# Substitutions in a nanobody designed against outer envelope pore protein 21B

The starting design was a nanobody modelled against chloroplastic outer envelope pore protein 21B. It sat across several strands of the target and the adjoining loops and short helices, using all three complementarity-determining regions (CDRs) and part of its framework.

Target: METSLRYATNSRSLKIHAKEKFPVNSKTRLQLHGELDTGAGVPSYFCAMIRHFFHEASTSLGVGLHYDKREKLRCLVRGKKKFPVITDEVVTFNIKGRCDFDQDFVQRNAKGAAEFDWNIWKFQKDQDVRLRIGYEMFEKVPYLQIRENNWTFNTNLKGKWNVRFDL

Starting nanobody: DVQLVESGGGLVQPGGSLRLSCAASESFFKYYLWAWYRQGPGEQRELVAVIRSLGTAEYADSVKGRFTISRDNAKNMVYLLMSNLRPEDTAVYYCNRRRDAPWGQGTQVTVSS

The two are predicted to dock like this:
């Protein structure tokens, strides 16, 4: 089980995130995840996804169900693809997309992004730093991520940010 | 995302040898560096060895001269040959990139007399 602590400007509460991944076969994985809001002491959301990996194309596609108390049940579809630009993951290019549908299968949201990752790794100290710069195409918003080992900071040009610590 | 399967662990006496294997389901395997990590009881996961795309290897000081990392780009395999094993090498061993891939289940190595 993978767990993390998360804090975001829009919620202003500490959240505990948990994720578990179950291999269905060598190319397909069931993924469950959700969050607990420590301020309210109740679950914020739950998500179940089936992801299929096309390893020869470095592509994954997923379908799943997302539930939270505000927007209720949603069906989601997402895809990701990664390209090495400079070997040893010094620079990689990523594309990703996601569509959310309500219970009547009407599209309620769409996201698409392209991002570059610059990675710096100091073997002797086991220090792994990532700078990610991306652009979300539907809302037309540039975004930035800085990760150092277990710490992740995300921000965008609309003044939203969050911090994550992987336990 | 890549899928990582570690194998080759077991119980061995001090001074013994083991060869760990990692199968990586990754189409860009030859362009990535690959690494071995280990986690002892109650300890944080630590980096043991790395092998870069061009074949250069680096090792943690605690294992230099005893461990050898290698890769087979045709089979998408990473190996760790461990020699002259000590009780402090007892841990679950994991392969990964720069912590970018989901961790596998790992393979247990136990060194005891």
């Amino acid at each position: 089980m993978e767990t993390s602590l998360r804090y975001a400007t829009n919620s202003r509460s500490l959240k505990i995130h948990a994720k578990e991944k179950f291999p269905v076969n060598s190319k397909t994985r069931l993924q469950l995840h959700g969050e607990l809001d420590t301020g309210a002491g109740v679950p914020s959301y739950f998500c179940a996804m089936i992801r299929h990996f096309f390893h020869e194309a470095s592509t994954s596609l997923g379908v799943g169900l997302h539930y939270d108390k505000r927007e209720k049940l949603r069906c989601l579809v997402r895809g990701k693809k990664k390209f090495p630009v400079i070997t040893d993951e010094v620079v990689t290019f990523n594309i990703k997309g996601r569509c959310d549908f309500d219970q009547d299968f009407v599209q309620r949201n769409a996201k698409g992004a392209a991002e570059f990752d610059w990675n710096i790794w100091k073997f002797q100290k086991d220090q792994d730093v990532r700078l990610r710069i991306g652009y979300e195409m539907f809302e037309k918003v540039p975004y930035l991520q800085i990760r150092e080992n277990n710490w992740t900071f995300n921000t965008n040009l609309k003044g939203k940010w969050n911090v994550r610590f992987d336990l | 995302d890549v899928q990582l399967v570690e194998s080759g662990g077991g119980l061995v006496q001090p001074g013994g040898s083991l060869r760990l294997s990692c199968a990586a389901s990754e189409s860009f395997f030859k362009y990535y560096l690959w690494a071995w990590y280990r986690q002892g009881p109650g300890e944080q996961r630590e980096l043991v060895a790395v092998i870069r795309s061009l074949g250069t290897a680096e090792y943690a000081d605690s294992v230099k001269g005893r461990f050898t990392i290698s890769r087979d780009n045709a089979k998408n395999m990473v190996y760790l040959l461990m020699s002259n094993l000590r009780p402090e090498d007892t841990a679950v061993y994991y392969c990964n990139r720069r912590r970018d891939a989901p961790w596998g289940q790992g393979t247990q190595v136990t060194v005891s007399s």

Residues are numbered sequentially along each chain, without an antibody numbering scheme. The nanobody's CDR1 lay against target H55, E56, S58, P84 and the loop from T87 to E89. Nanobody L33, L47 and V50 covered an aromatic patch formed by target W121 and F123, while CDR3 made salt bridges with target K82, E89 and D126.

The structures and effects on binding described here were all computed, so they are plausible estimates rather than measurements. Each step altered the parent, meaning the best nanobody found up to that point.

## Step 1: L to Y at position 33

With tyrosine at this CDR1 position, the nanobody was predicted to bind far worse. L33 had rested against target D88 and W121, with its backbone hydrogen-bonded to D88. The variant could not be placed reliably, so its contacts were unknown, but the larger ring may not have fitted the space. Leucine was kept.

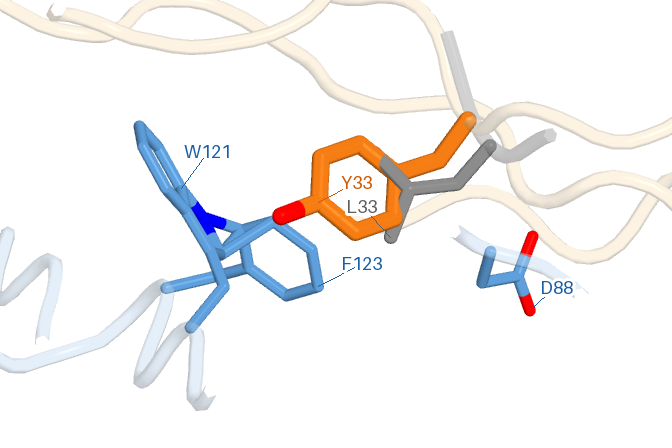
L to Y at position 33, with the old side chain in gray, the new one in orange, and target D88, W121 and F123 in blue. Dashes in these pictures mark polar contacts in a single prediction; the text goes by what most predictions agree on, which may be fewer bonds.

## Step 2: Y to L at position 31

Leucine in place of this CDR1 tyrosine was predicted to bind worse, and the parent stood. Y31 had touched target P84 and T87 and shared a backbone hydrogen bond with D88. No dependable arrangement emerged for the variant. Aromatic rings often lie well against proline, so a branched side chain may have been a poorer match.

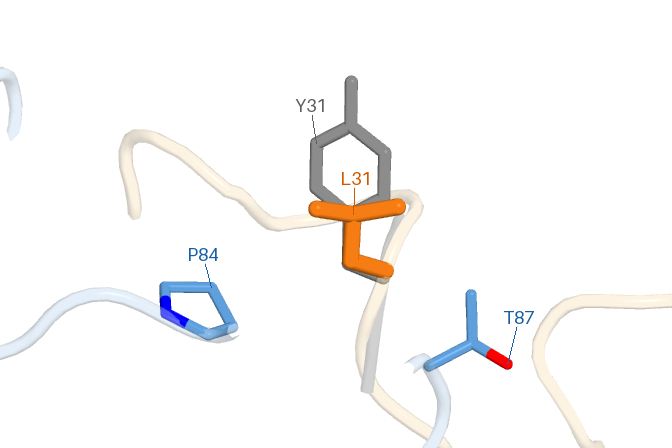
Y to L at position 31, beside target P84 and T87.

## Step 3: Y to H at position 31, R to N at position 52, R to Y at position 98

These substitutions, one in each CDR, gave a design predicted to bind far worse. In the parent, Y31 met target P84, T87 and D88, R52 lay against target D88, and R98 rested on target N119 and W121. The variant's position was uncertain, and the three effects could not be separated. None was retained.

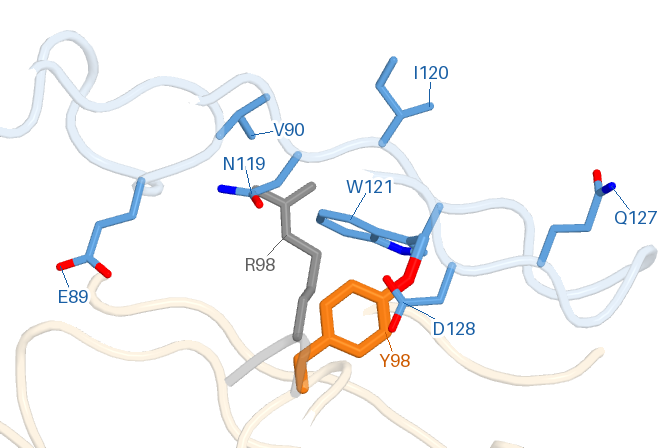
R to Y at position 98, among target residues including E89, N119, W121 and D128.

## Step 4: R to Y at position 98

Carrying only this CDR3 tyrosine, the nanobody was again predicted to bind far worse. This substitution could therefore have accounted for the previous result by itself. The new contacts were unresolved, but arginine's flexible, positive side chain probably suited a site where target N119 and W121 lay near acidic E89 and D128. R98 stayed.

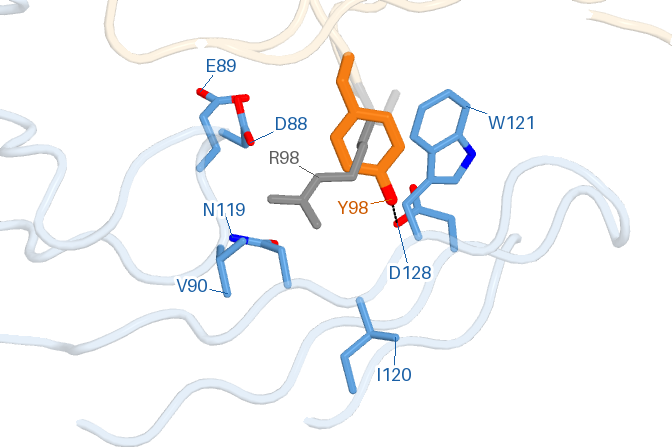
R to Y at position 98, near target D88, E89, N119, W121 and D128.

## Step 5: E to I at position 58

The variant with isoleucine in this part of CDR2 was predicted to bind worse and was dropped. E58 had leaned on target F123. A hydrophobic residue might seem a natural partner for phenylalanine, yet no convincing complex formed in the model. The contacts did not explain the loss.

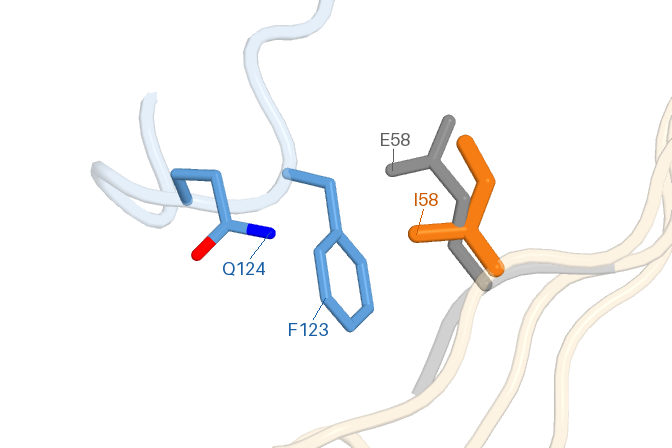
E to I at position 58, beside target F123 and Q124.

## Step 6: S to G at position 53

Reducing this CDR2 serine to glycine left a nanobody predicted to bind worse. S53 had hydrogen-bonded to target D88 through both backbone and side chain. Glycine lacks the hydroxyl and loosens the backbone, and either could have mattered, although the variant's placement was too uncertain to tell. Serine remained.

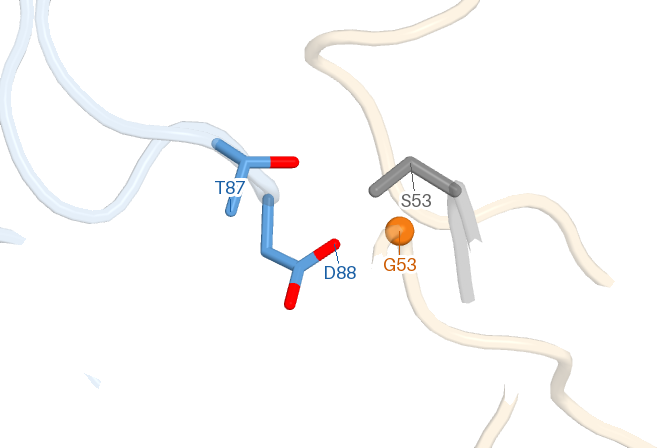
S to G at position 53, next to target T87 and D88.

## Step 7: Y to F at position 32, R to G at position 97, R to N at position 98

This combination was predicted to bind far worse and was discarded. Nanobody Y32 and R97 had both pressed against target E89, with R97 forming a salt bridge, while R98 lay on target N119 and W121. No new contacts could be assigned. Removing two positive charges beside an acidic loop was a plausible cause, though no substitution was isolated.

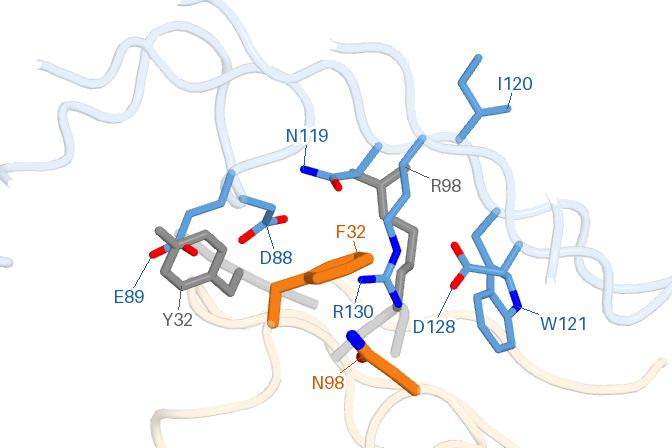
R to N at position 98 and Y to F at position 32, near target D88, E89, N119 and W121.

## Step 8: R to N at position 97, R to H at position 98, D to G at position 100

With CDR3 rewritten this way, the design was predicted to bind far worse. The substitutions removed the side chains that had formed salt bridges from R97 to target E89 and from D100 to target K82, along with the arginine resting on target W121. Any of these losses might have contributed. The variant had no trustworthy orientation and was set aside.

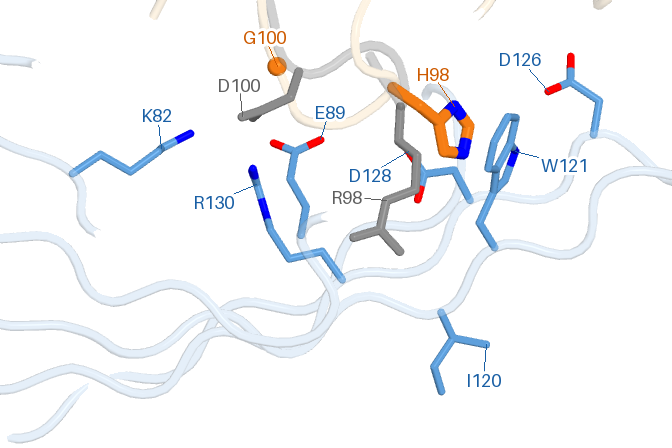
R to H at position 98 and D to G at position 100, overlaid on the parent's pose near target K82, E89, W121 and D128.

## Step 9: F to I at position 28, L to R at position 33, R to N at position 98

Together, these substitutions produced a nanobody predicted to bind far worse, leaving the parent unchanged. F28 had covered target S58 and P84, and both L33 and R98 had touched target W121. Disturbing the packing around that tryptophan may have been costly, but the modelled complex was too doubtful to show this.

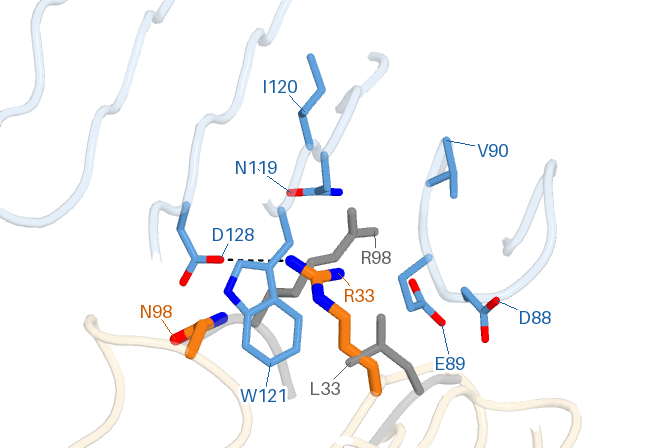
R to N at position 98 and L to R at position 33, around target D88, E89, N119 and W121.

## Step 10: D to H at position 100

With histidine at this CDR3 position, the nanobody was predicted to bind better and became the parent. D100 had formed a salt bridge with target K82 but also sat close to the negative charge of target E89. H100 instead lay against target D128, R147 and N149, hydrogen-bonding to R147 and the backbone of N149.

Elsewhere, nanobody S53 gained a hydrogen bond to target T87 and R99 met target D128, while R98 lost its packing against target W121. Relief of charge repulsion and the new contacts apparently outweighed the lost salt bridge.

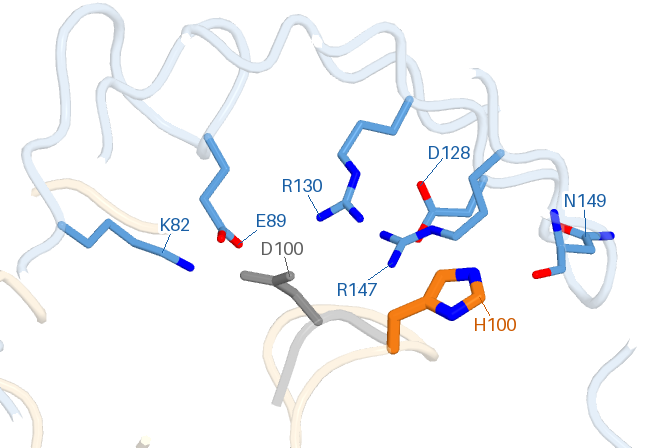
D to H at position 100, with target K82, E89, D128, R147 and N149.

## Step 11: A to V at position 35

The design with valine at the end of CDR1 was predicted to bind about as well as its parent. A35 had only grazed target W121, whereas V35 packed against it. Nanobody Y37 gained packing and a hydrogen bond with target D126, and R98 bonded to the backbone of target D88, but S53 lost its bond to target T87. The added contacts brought no clear benefit, and valine was not adopted.

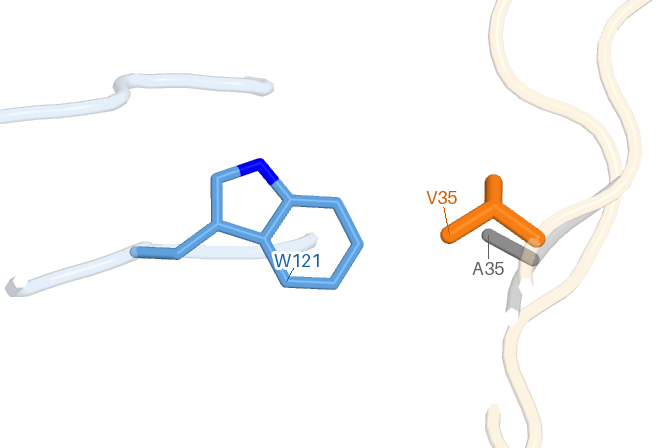
A to V at position 35, beside target W121.

## Step 12: S to A at position 27, F to H at position 28, Y to F at position 31

Predicted binding was essentially unchanged by these CDR1 substitutions, which were not carried forward. A27 still touched target E56 and hydrogen-bonded to the backbone of target H55, using its own backbone where serine had used a hydroxyl. H28 stayed against target P84 and hydrogen-bonded to target S58. F31 preserved the contacts with target T87 and D88, suggesting that the tyrosine hydroxyl was dispensable.

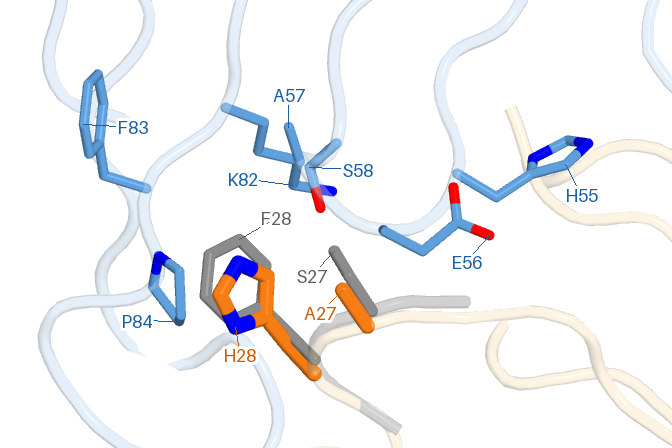
S to A at position 27 and F to H at position 28, along target H55, E56, S58 and P84.

## Step 13: L to R at position 33, V to T at position 50, R to H at position 98

The resulting nanobody was predicted to bind far worse and was rejected. L33 and V50 had provided hydrophobic cover for target W121, V50 also met target F123, and R98 touched target N119. Charged or polar groups probably suited the aromatic patch poorly, but the variant's contacts were indeterminate and the loss of R98 confounded the comparison.

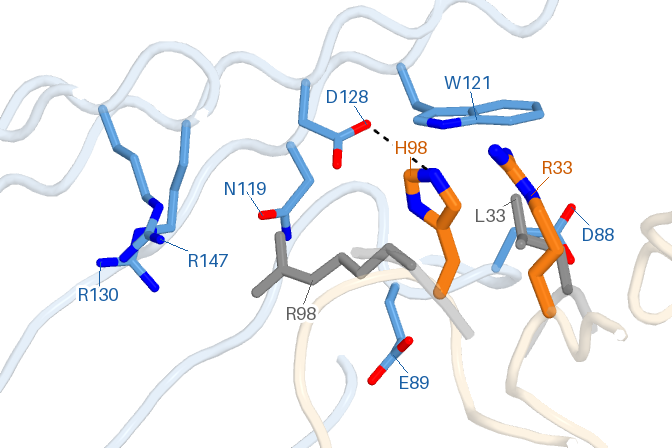
R to H at position 98 and L to R at position 33, near target D88, N119, W121 and D128.

## Step 14: F to Y at position 28, R to G at position 52, H to D at position 100

This set was predicted to bind far worse, so the parent was retained. F28 had rested on target S58 and P84, R52 had just brushed target D88, and H100 had engaged target D128, R147 and N149. Restoring aspartate presumably undid the earlier gain, although without a reliable structure or separate tests the other substitutions could not be cleared.

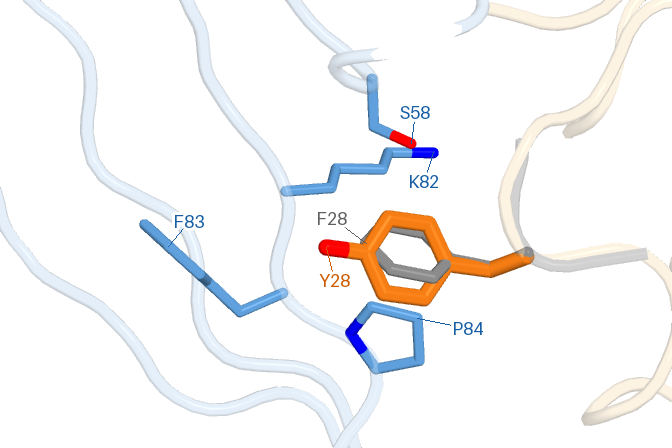
F to Y at position 28, beside target S58, K82, F83 and P84.

## Step 15: E to T at position 26, A to S at position 35, Y to F at position 59

With these CDR1 and CDR2 substitutions, the design was predicted to bind better and became the parent. The new residues hardly reached the target. T26 gave up glutamate's hydrogen bond to target S58, while S35 and F59, like their predecessors, only skimmed target W121 and F123, respectively.

Elsewhere, nanobody Y37 gained packing and a hydrogen bond with target D126, R98 returned to target W121, and R99 lost a hydrogen bond to target N149. The benefit may have been indirect, but the same Y37 contacts had appeared without improvement in step 11. No single substitution or contact could be credited.

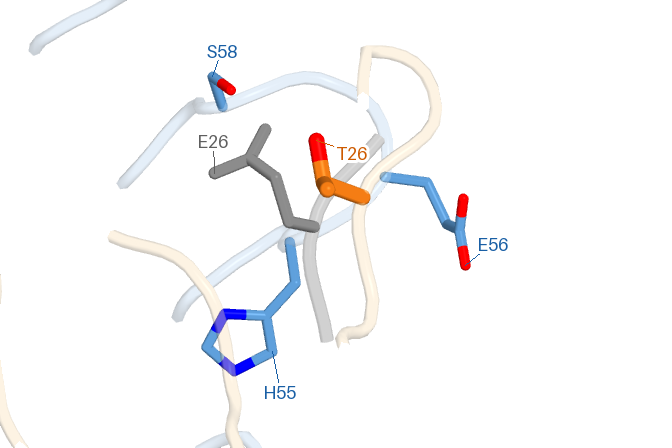
E to T at position 26, near target H55, E56 and S58.

## Step 16: R to H at position 97, R to Y at position 98, H to R at position 100

This CDR3 variant was predicted to bind far worse and was not kept. In the parent, R97 paired with target E89, and H100 hydrogen-bonded to target R147 and N149. R98 formed salt bridges with target E89 and D128 and hydrogen bonds with target N119 and the D88 backbone. The variant could not be positioned with confidence, but it probably broke this network, consistent with step 4.

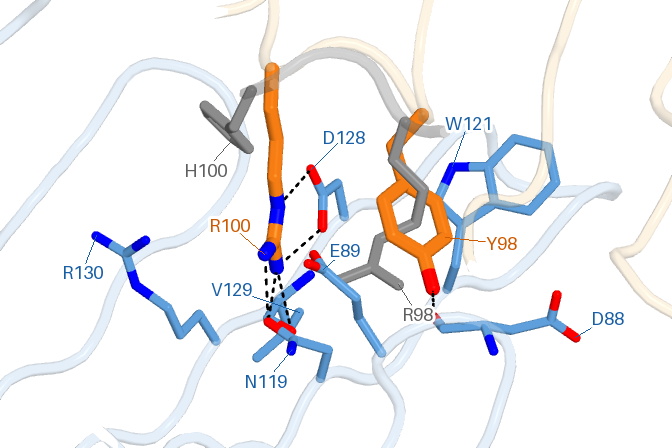
R to Y at position 98 and H to R at position 100, among target E89, N119, W121, D128 and R130.

## The resulting design

The best design came from step 15. It carried E to T at position 26, A to S at position 35, Y to F at position 59 and D to H at position 100. It was predicted to bind far better than the start, with moderate confidence in the modelled interface.

Final nanobody: DVQLVESGGGLVQPGGSLRLSCAASTSFFKYYLWSWYRQGPGEQRELVAVIRSLGTAEFADSVKGRFTISRDNAKNMVYLLMSNLRPEDTAVYYCNRRRHAPWGQGTQVTVSS

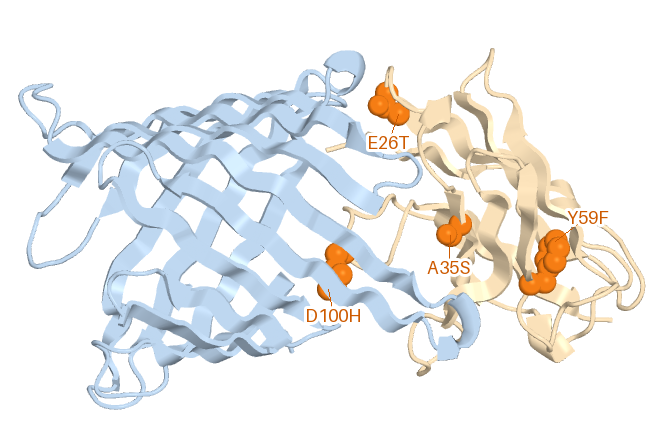
The final complex, with the target in pale blue, the nanobody in pale orange and side chains that differ from the start as orange spheres.

## What this target wants from a binder

The predictions favored arginine at nanobody position 98, reaching target E89 and D128, flanked by R97 and R99 paired with target E89 and D126. At position 100 they preferred histidine, which met target R147 and N149, to aspartate.

They also favored modest hydrophobic side chains at nanobody positions 33, 47 and 50 over the target's W121 and F123 patch, although only position 33 was tested alone. Serine at position 53 suited target D88, and rings at positions 28 and 31 appeared to suit the surface around target P84 and T87, with some freedom in ring type.

The predictions argued against tyrosine at position 33, leucine at 31, glycine at 53 and isoleucine at 58. Above all, they favored keeping R98: every variant without it was predicted to bind far worse.